Our target is a DNA-binding transcriptional regulator of the MarR family. The site is a surface of helices and connecting loops, with a positively charged patch alongside small nonpolar and polar side chains.

Here is the target sequence: MTAAPSATAPEPIPTEVELADAIMRASKRMRKATFHRLAPHGLTPSQGRALDTLSWSGGRGIRLNQLAERLRIAPRSATTVVDALEAAGLVTRSPDPDDRRATLLQLTERGEAAVAQIAAVRQEVAAEYFGPVSSAERVTLLHLLRTAEEAYEQAHPHHGPHGHQHPHPHATPVQQP

And here is the starting design, a minibinder of 65 residues: SIAELILNINFIEMAISQLEKPEDIDPGMDAEEREDYIEALKEALAKAKKELAAEESGEGEEEEQ

Predicted complex (target, then binder):
């Protein structure tokens, strides 16, 4: 009985490919650890992301179609997620003060508690995964990832509704606030 | 409390039902992740149902008066 496929040797793998693979593995491991810890609370990944999104949106809440867009799921799927959260008492629907035909989604008090629990689990998982990496190295890694993301967005403006111009992408760096 | 256990059981059951559908509710989750999470939810469900049964036995004592 032979072992599972092993790594083949001799071609050097470009560093950016190794980085991409490592990032994807890290993401998957942390997601798995997070959701295994959330299972006793009945949260699916989509429900957890929905609660987090609503928490970030502040006290006014957001509309269902905005939630669906941020979660990158179909509106019908967002309805299913929200119905479950509402039935669990974590989310309510209320009229949008700017458009009374629209409904805003807001966290309840129990929803806020669930968000805090999710945040605590995410912090535990991240601390376990990145614990061997020093604080300074974690800050550097975060900066590098953010830099790559910003450059990618600028080079691919057709991903947005219309290209948003960076005022002077190659000018002298602007002082950070 | 019994009410909190019942709500949790229902929420876990809904989560299992959502994940067992192959549709687009969690399109970023691969099959291995989905199976792992369904297994974890089923274990949590069994534990919660056992806890509910224990609570119902203990809380029935007031009705004997």
């Amino acid at each position: 009985m032979t072992a599972a496929p092993s790594a083949t040797a001799p071609e050097p793998i470009p560093t950016e490919v190794e980085l991409a693979d490592a990032i994807m593995r890290a993401s998957k491991r942390m997601r798995k650890a997070t959701f295994h810890r959330l299972a006793p609370h009945g949260l699916t990944p989509s429900q957890g992301r929905a609660l987090d999104t609503l928490s970030w949106s502040g006290g006014r809440g957001i509309r269902l179609n905005q939630l669906a867009e941020r979660l990158r799921i179909a509106p019908r799927s967002a309805t299913t997620v929200v119905d479950a959260l509402e039935a669990a008492g974590l989310v309510t629907r209320s009229p949008d003060p700017d458009d009374r035909r629209a409904t805003l989604l807001q966290l309840t008090e129990r929803g806020e508690a669930a968000v805090a629990q999710i945040a605590a689990v995410r912090q535990e998982v991240a601390a376990e995964y990145f614990g061997p990496v020093s604080s300074a190295e974690r800050v550097t890694l975060l900066h590098l990832l953010r830099t790559a993301e910003e450059a990618y967005e600028q080079a691919h403006p057709h991903h947005g509704p219309h290209g948003h111009q960076h005022p002077h992408p190659h000018a002298t760096p602007v002082q950070q606030p | 409390s019994i009410a909190e256990l019942i709500l949790n059981i229902n929420f876990i059951e809904m989560a299992i039902s959502q994940l067992e559908k192959p549709e687009d509710i969690d399109p970023g989750m691969d099959a291995e992740e989905r199976e792992d999470y369904i297994e974890a939810l089923k274990e949590a469900l069994a534990k919660a149902k056992k806890e509910l049964a224990a609570e119902e036995s203990g809380e029935g004592e007031e009705e004997e008066q």

The binder meets this site with two helices and the loop between them. All structures and binding effects here are computed estimates, which only experiments could confirm. Each variant is built on the running best and compared with it, so try guessing as we go.

We begin with L to Q at position 7, in the binder's first helix, where the leucine has no steady contact with the target. If this mutation is engineered in, the target is predicted to find the binder an essentially unchanged partner. The glutamine only grazes target R110, probably too peripheral a contact to matter. We keep the starting design.

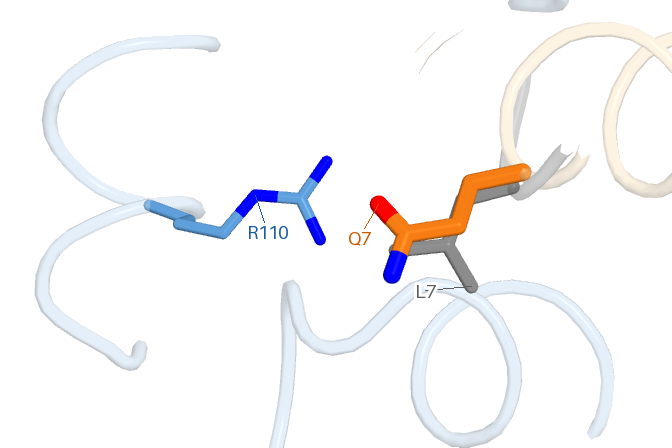
L to Q at position 7 near target R110, with the old side chain gray, the new one orange and target residues blue. Only one of the repeated predictions is pictured each time, with dashes for its possible hydrogen bonds; some don't hold up in repeat predictions, and the text doesn't count them.

Next comes F to N at position 11. The phenylalanine lies against target G42, L43, Q47, A84, A88 and L90. For this variant, predicted affinity rises, and it becomes the running best. The asparagine touches only target A88, while binder A15 settles against target G42. The contacts alone don't explain the gain, though the bulky ring may have kept the helix from seating well.

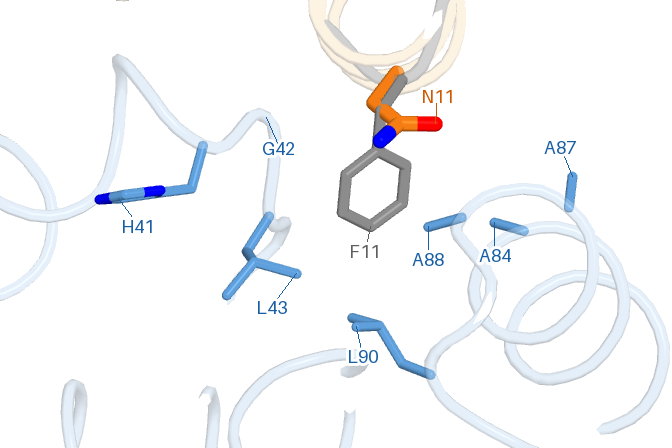
F to N at position 11, with target G42, L43, A84, A88 and L90.

Now take L to P at position 7, D to G at position 26 and Y to F at position 37. The leucine brushes target A87, A88 and R110. The aspartate, in the loop, hydrogen-bonds to target S46. The tyrosine, in the second helix, rests on target F35, A39 and P45 and hydrogen-bonds to the backbone of L43.

Owing to these mutations, the modelled complex weakens, and we leave them behind. Neither proline nor glycine holds a steady contact, and phenylalanine keeps target F35 and P45 but lacks the hydroxyl for the backbone bond. Lost hydrogen bonds or a proline-strained helix could be responsible, but we can't separate them.

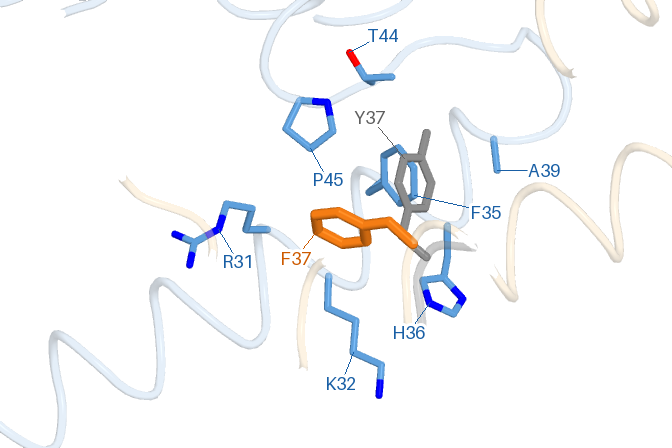
Y to F at position 37, with target F35, A39, T44 and P45.

Consider N to D at position 11, Q to R at position 18 and E to R at position 33. The asparagine touches target A88, the glutamine hydrogen-bonds to target Q47, and the glutamate forms a salt bridge with target R31. This change seems to hurt predicted binding badly, and we drop it. The binder can't be placed reliably, so we have no new contacts to read. Repulsion between binder R33 and target K28 and R31 is one possible cause.

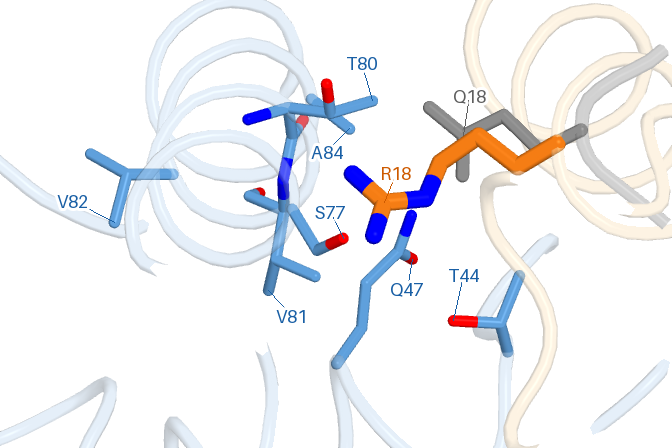
Q to R at position 18, laid onto the earlier design's pose, with target Q47, T80 and A84.

We turn to D to Y at position 36, where the aspartate lies against target K32 and hydrogen-bonds to target H36. With tyrosine built in, the target is expected to find the binder a tighter partner, so we carry it forward. The ring rests on both residues, and binder E32 gains salt bridges to target K28 and K32. Broad packing and better charge pairing plausibly outweigh the hydrogen bonds lost here and elsewhere.

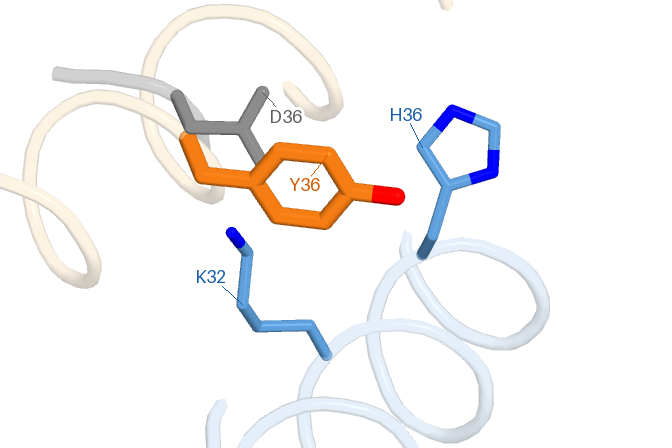
D to Y at position 36, with target K32 and H36.

Back on the first helix, we have A to S at position 15. The alanine sits just within reach of target G42 and T44. Computed affinity rises, giving us a new running best. The serine hydrogen-bonds to target Q47 and the backbone of G42, and binder Q18 regains its bond to Q47. A small hydroxyl apparently reaches these polar groups without crowding them.

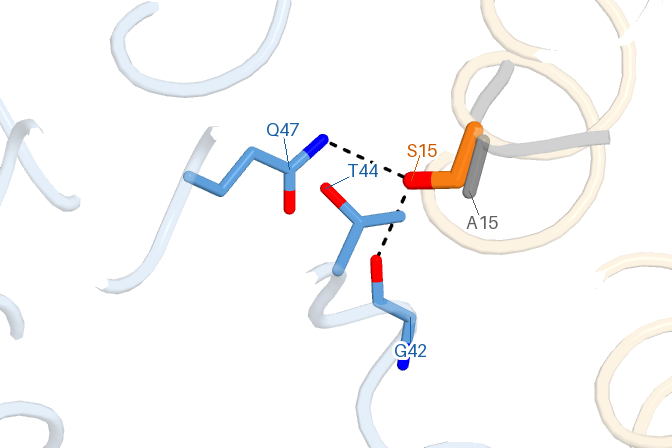
A to S at position 15, with target G42, T44 and Q47.

The next variant combines M to I at position 14, S to A at position 15 and Q to L at position 18. The methionine touches target A84 and A87, the serine makes the bonds we just met, and the glutamine hydrogen-bonds to target Q47 and the backbone of T80.

With these mutations, the predicted complex strengthens, and all three go forward. Isoleucine extends the packing to target A88, alanine rests on target G42, and leucine covers target Q47, T80 and A84. Nonpolar contact with this alanine-rich face seems to repay the lost hydrogen bonds, though no single mutation can take the credit.

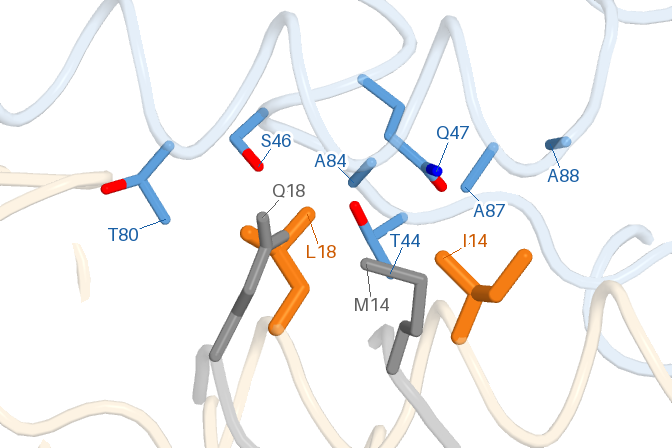
Q to L at position 18 and M to I at position 14, with target Q47, T80, A84, A87 and A88.

What about A to S at position 40, where the alanine leans on target H36? This change seems to do next to nothing for predicted binding, and alanine stays. The serine keeps the contact and adds a hydrogen bond to the histidine, which may only repay the cost of taking the hydroxyl out of water.

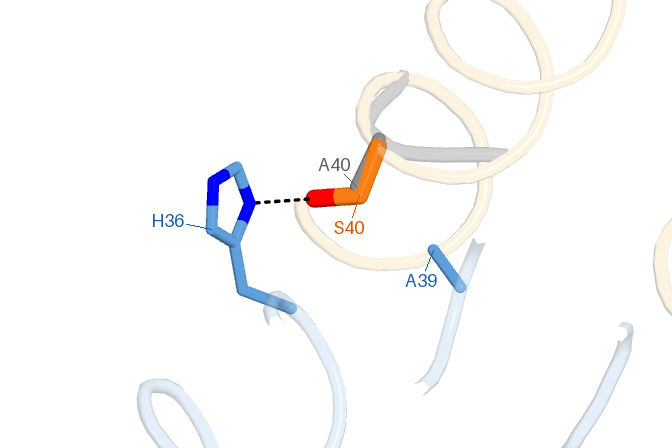
A to S at position 40, with target H36 and A39.

Now try L to K at position 18, replacing the leucine that covers target Q47, T80 and A84. If lysine goes in, the target is predicted to find the binder a far looser partner. The lysine hardly reaches T80, and binder I14 loses its hold on target A84, A87 and A88. A charge that resists burial probably lifts this stretch of helix away. We keep leucine.

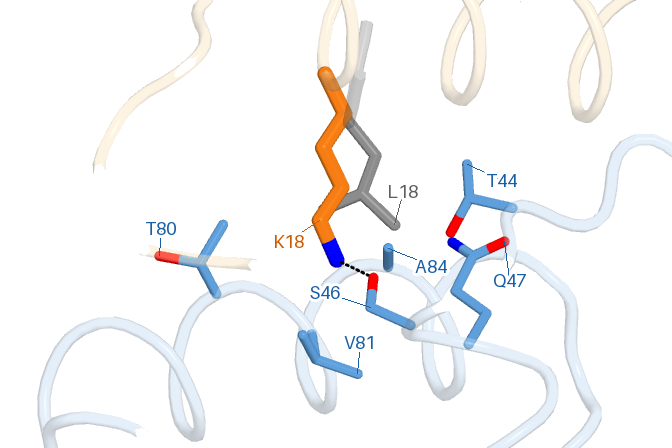
L to K at position 18, with target Q47, T80, V81 and A84.

On the second helix comes L to I at position 41, where the leucine touches target A39. Modelled affinity falls relative to the running best, so leucine remains. Isoleucine keeps A39 and even adds target G42, so the contacts don't account for the loss. Its branching close to the backbone may suit the helix less well.

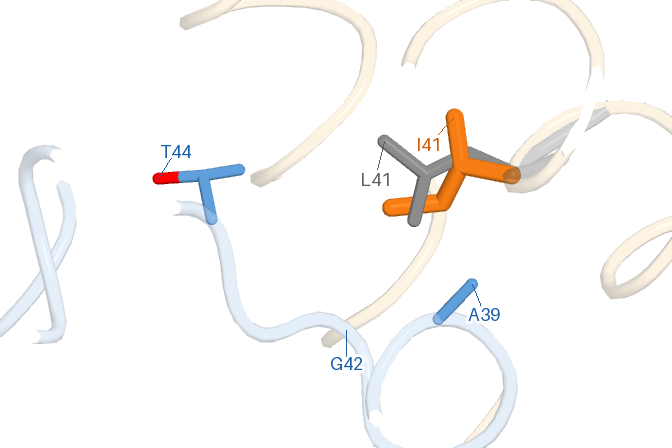
L to I at position 41, with target A39, G42 and T44.

A turn further along is A to Q at position 44. The alanine sits against target A39 and P40. Owing to this mutation, the computed complex weakens greatly, and we set it aside. Glutamine touches the same residues, but binder I12 comes off target P40 and binder E32 loses its salt bridge to target K32. The longer side chain may act as a wedge.

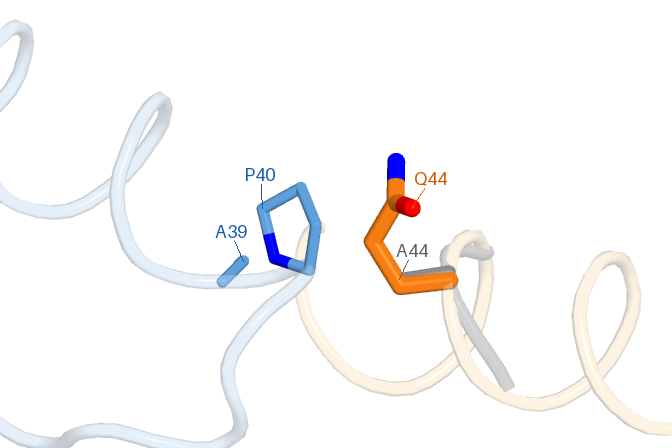
A to Q at position 44, with target A39 and P40.

Starting from that same alanine on target A39 and P40, we try A to I at position 44. The change seems to hurt predicted binding severely, so alanine stays. Isoleucine only skims those residues, and binder L19, I25 and M29 lose contact with target T44, T80 and P45, respectively. Since polar and nonpolar replacements fare alike, size is the likely problem.

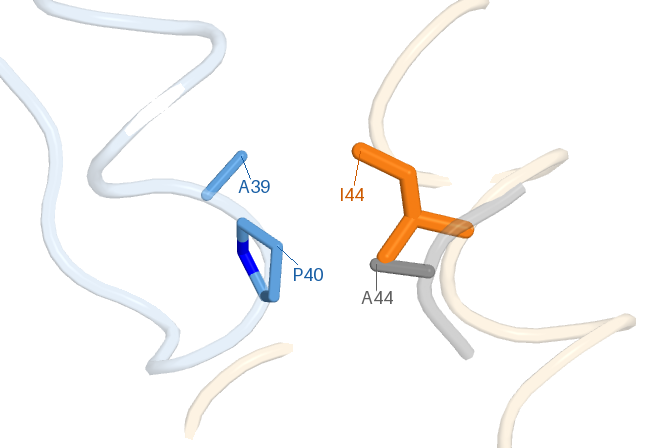
A to I at position 44, with target A39 and P40.

Another variant joins A to H at position 15, E to T at position 23 and A to I at position 44. Binder A15 rests on target G42, binder E23 hydrogen-bonds to target T80, and binder A44 meets target A39 and P40.

With these engineered in, the target is expected to find the binder a much looser partner, and none is kept. Histidine hydrogen-bonds to target Q47 and the backbone of G42, threonine touches target S77 and T80, and isoleucine retains only target A39. That isoleucine was very costly alone and may explain the loss, leaving the other mutations hard to judge.

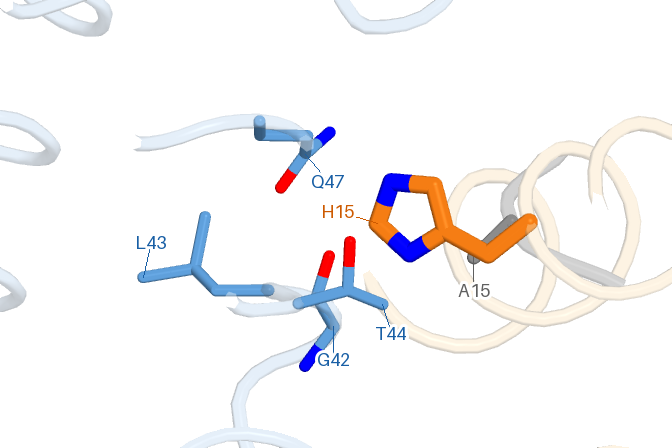
A to H at position 15, with target G42, L43, T44 and Q47.

In the loop, take E to L at position 23, where the glutamate both touches and hydrogen-bonds to target T80. Predicted affinity stays about level, and the running best stands. Leucine lies against target R76 and T80, and binder L18 picks up target V81, so new packing may offset the missing bond.

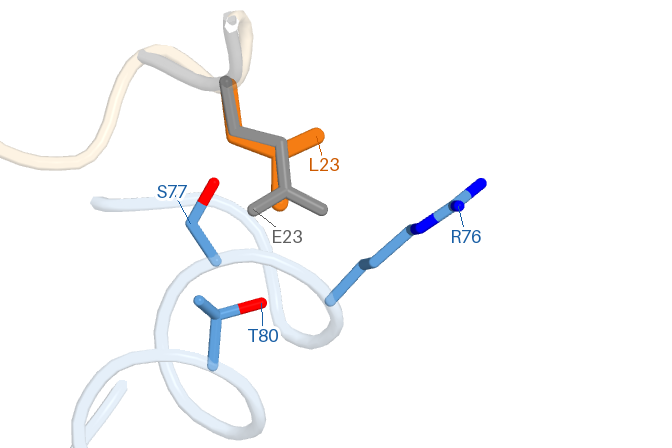
E to L at position 23, with target R76, S77 and T80.

Next is Y to M at position 36, where the ring spans target K32 and H36. With this mutation, the modelled complex weakens sharply, so we retain tyrosine. Methionine reaches only K32, and binder E32 loses its salt bridges to target K28 and K32. A flexible chain apparently can't replace a flat ring that covers the histidine and supports the neighboring charge pairs.

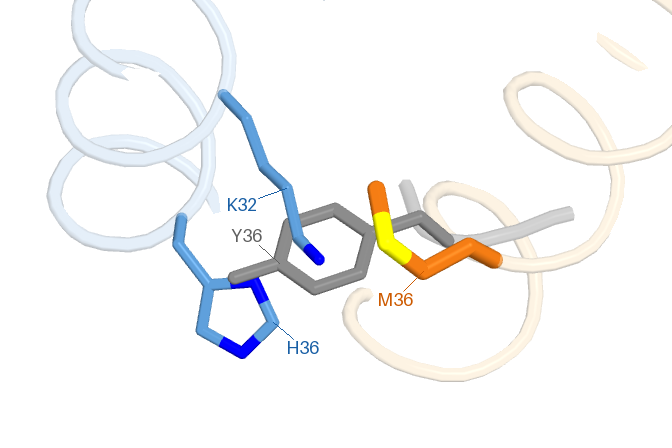
Y to M at position 36, with target K32 and H36.

Now consider L to I at position 19, where the leucine touches target T44. The change seems to make little difference to computed binding, and leucine stays. Isoleucine has no lasting contact with the target, which suggests that this bit of packing contributes little.

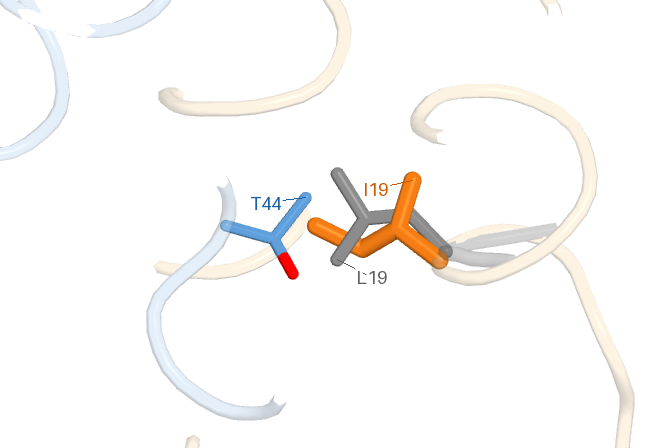
L to I at position 19, with target T44.

The best design overall therefore carries F to N at position 11, M to I at position 14, Q to L at position 18 and D to Y at position 36. It is predicted to bind far better than the start, with a confidently modelled interface.

Here is its sequence: SIAELILNINNIEIAISLLEKPEDIDPGMDAEEREYYIEALKEALAKAKKELAAEESGEGEEEEQ

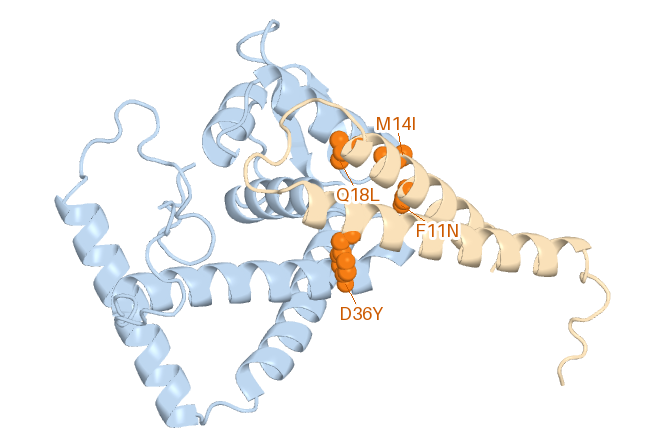
The whole final complex, with the target pale blue, the binder pale orange and the side chains that differ from the start as orange spheres.

So what does this target want? On the binder's first helix, the predictions favor nonpolar side chains at positions 14 and 18, taken together, against the target surface from T80 to A88. They prefer asparagine to phenylalanine at position 11 and accept a small residue at 15. On the second helix, they favor tyrosine at 36 over target K32 and H36, leucine at 41, and little alanine at 44 against target A39 and P40.

The best model also pairs binder E32 and E33 with target K28, R31 and K32, and retains binder D26 and Y37, though none of these was changed alone. Binder positions 7, 19, 23 and 40 tolerate the single mutations tried. The predictions argue against lysine at binder position 18, losing the ring at 36, isoleucine at 41 and extra bulk at 44, and against assuming that an added contact or hydrogen bond means tighter binding.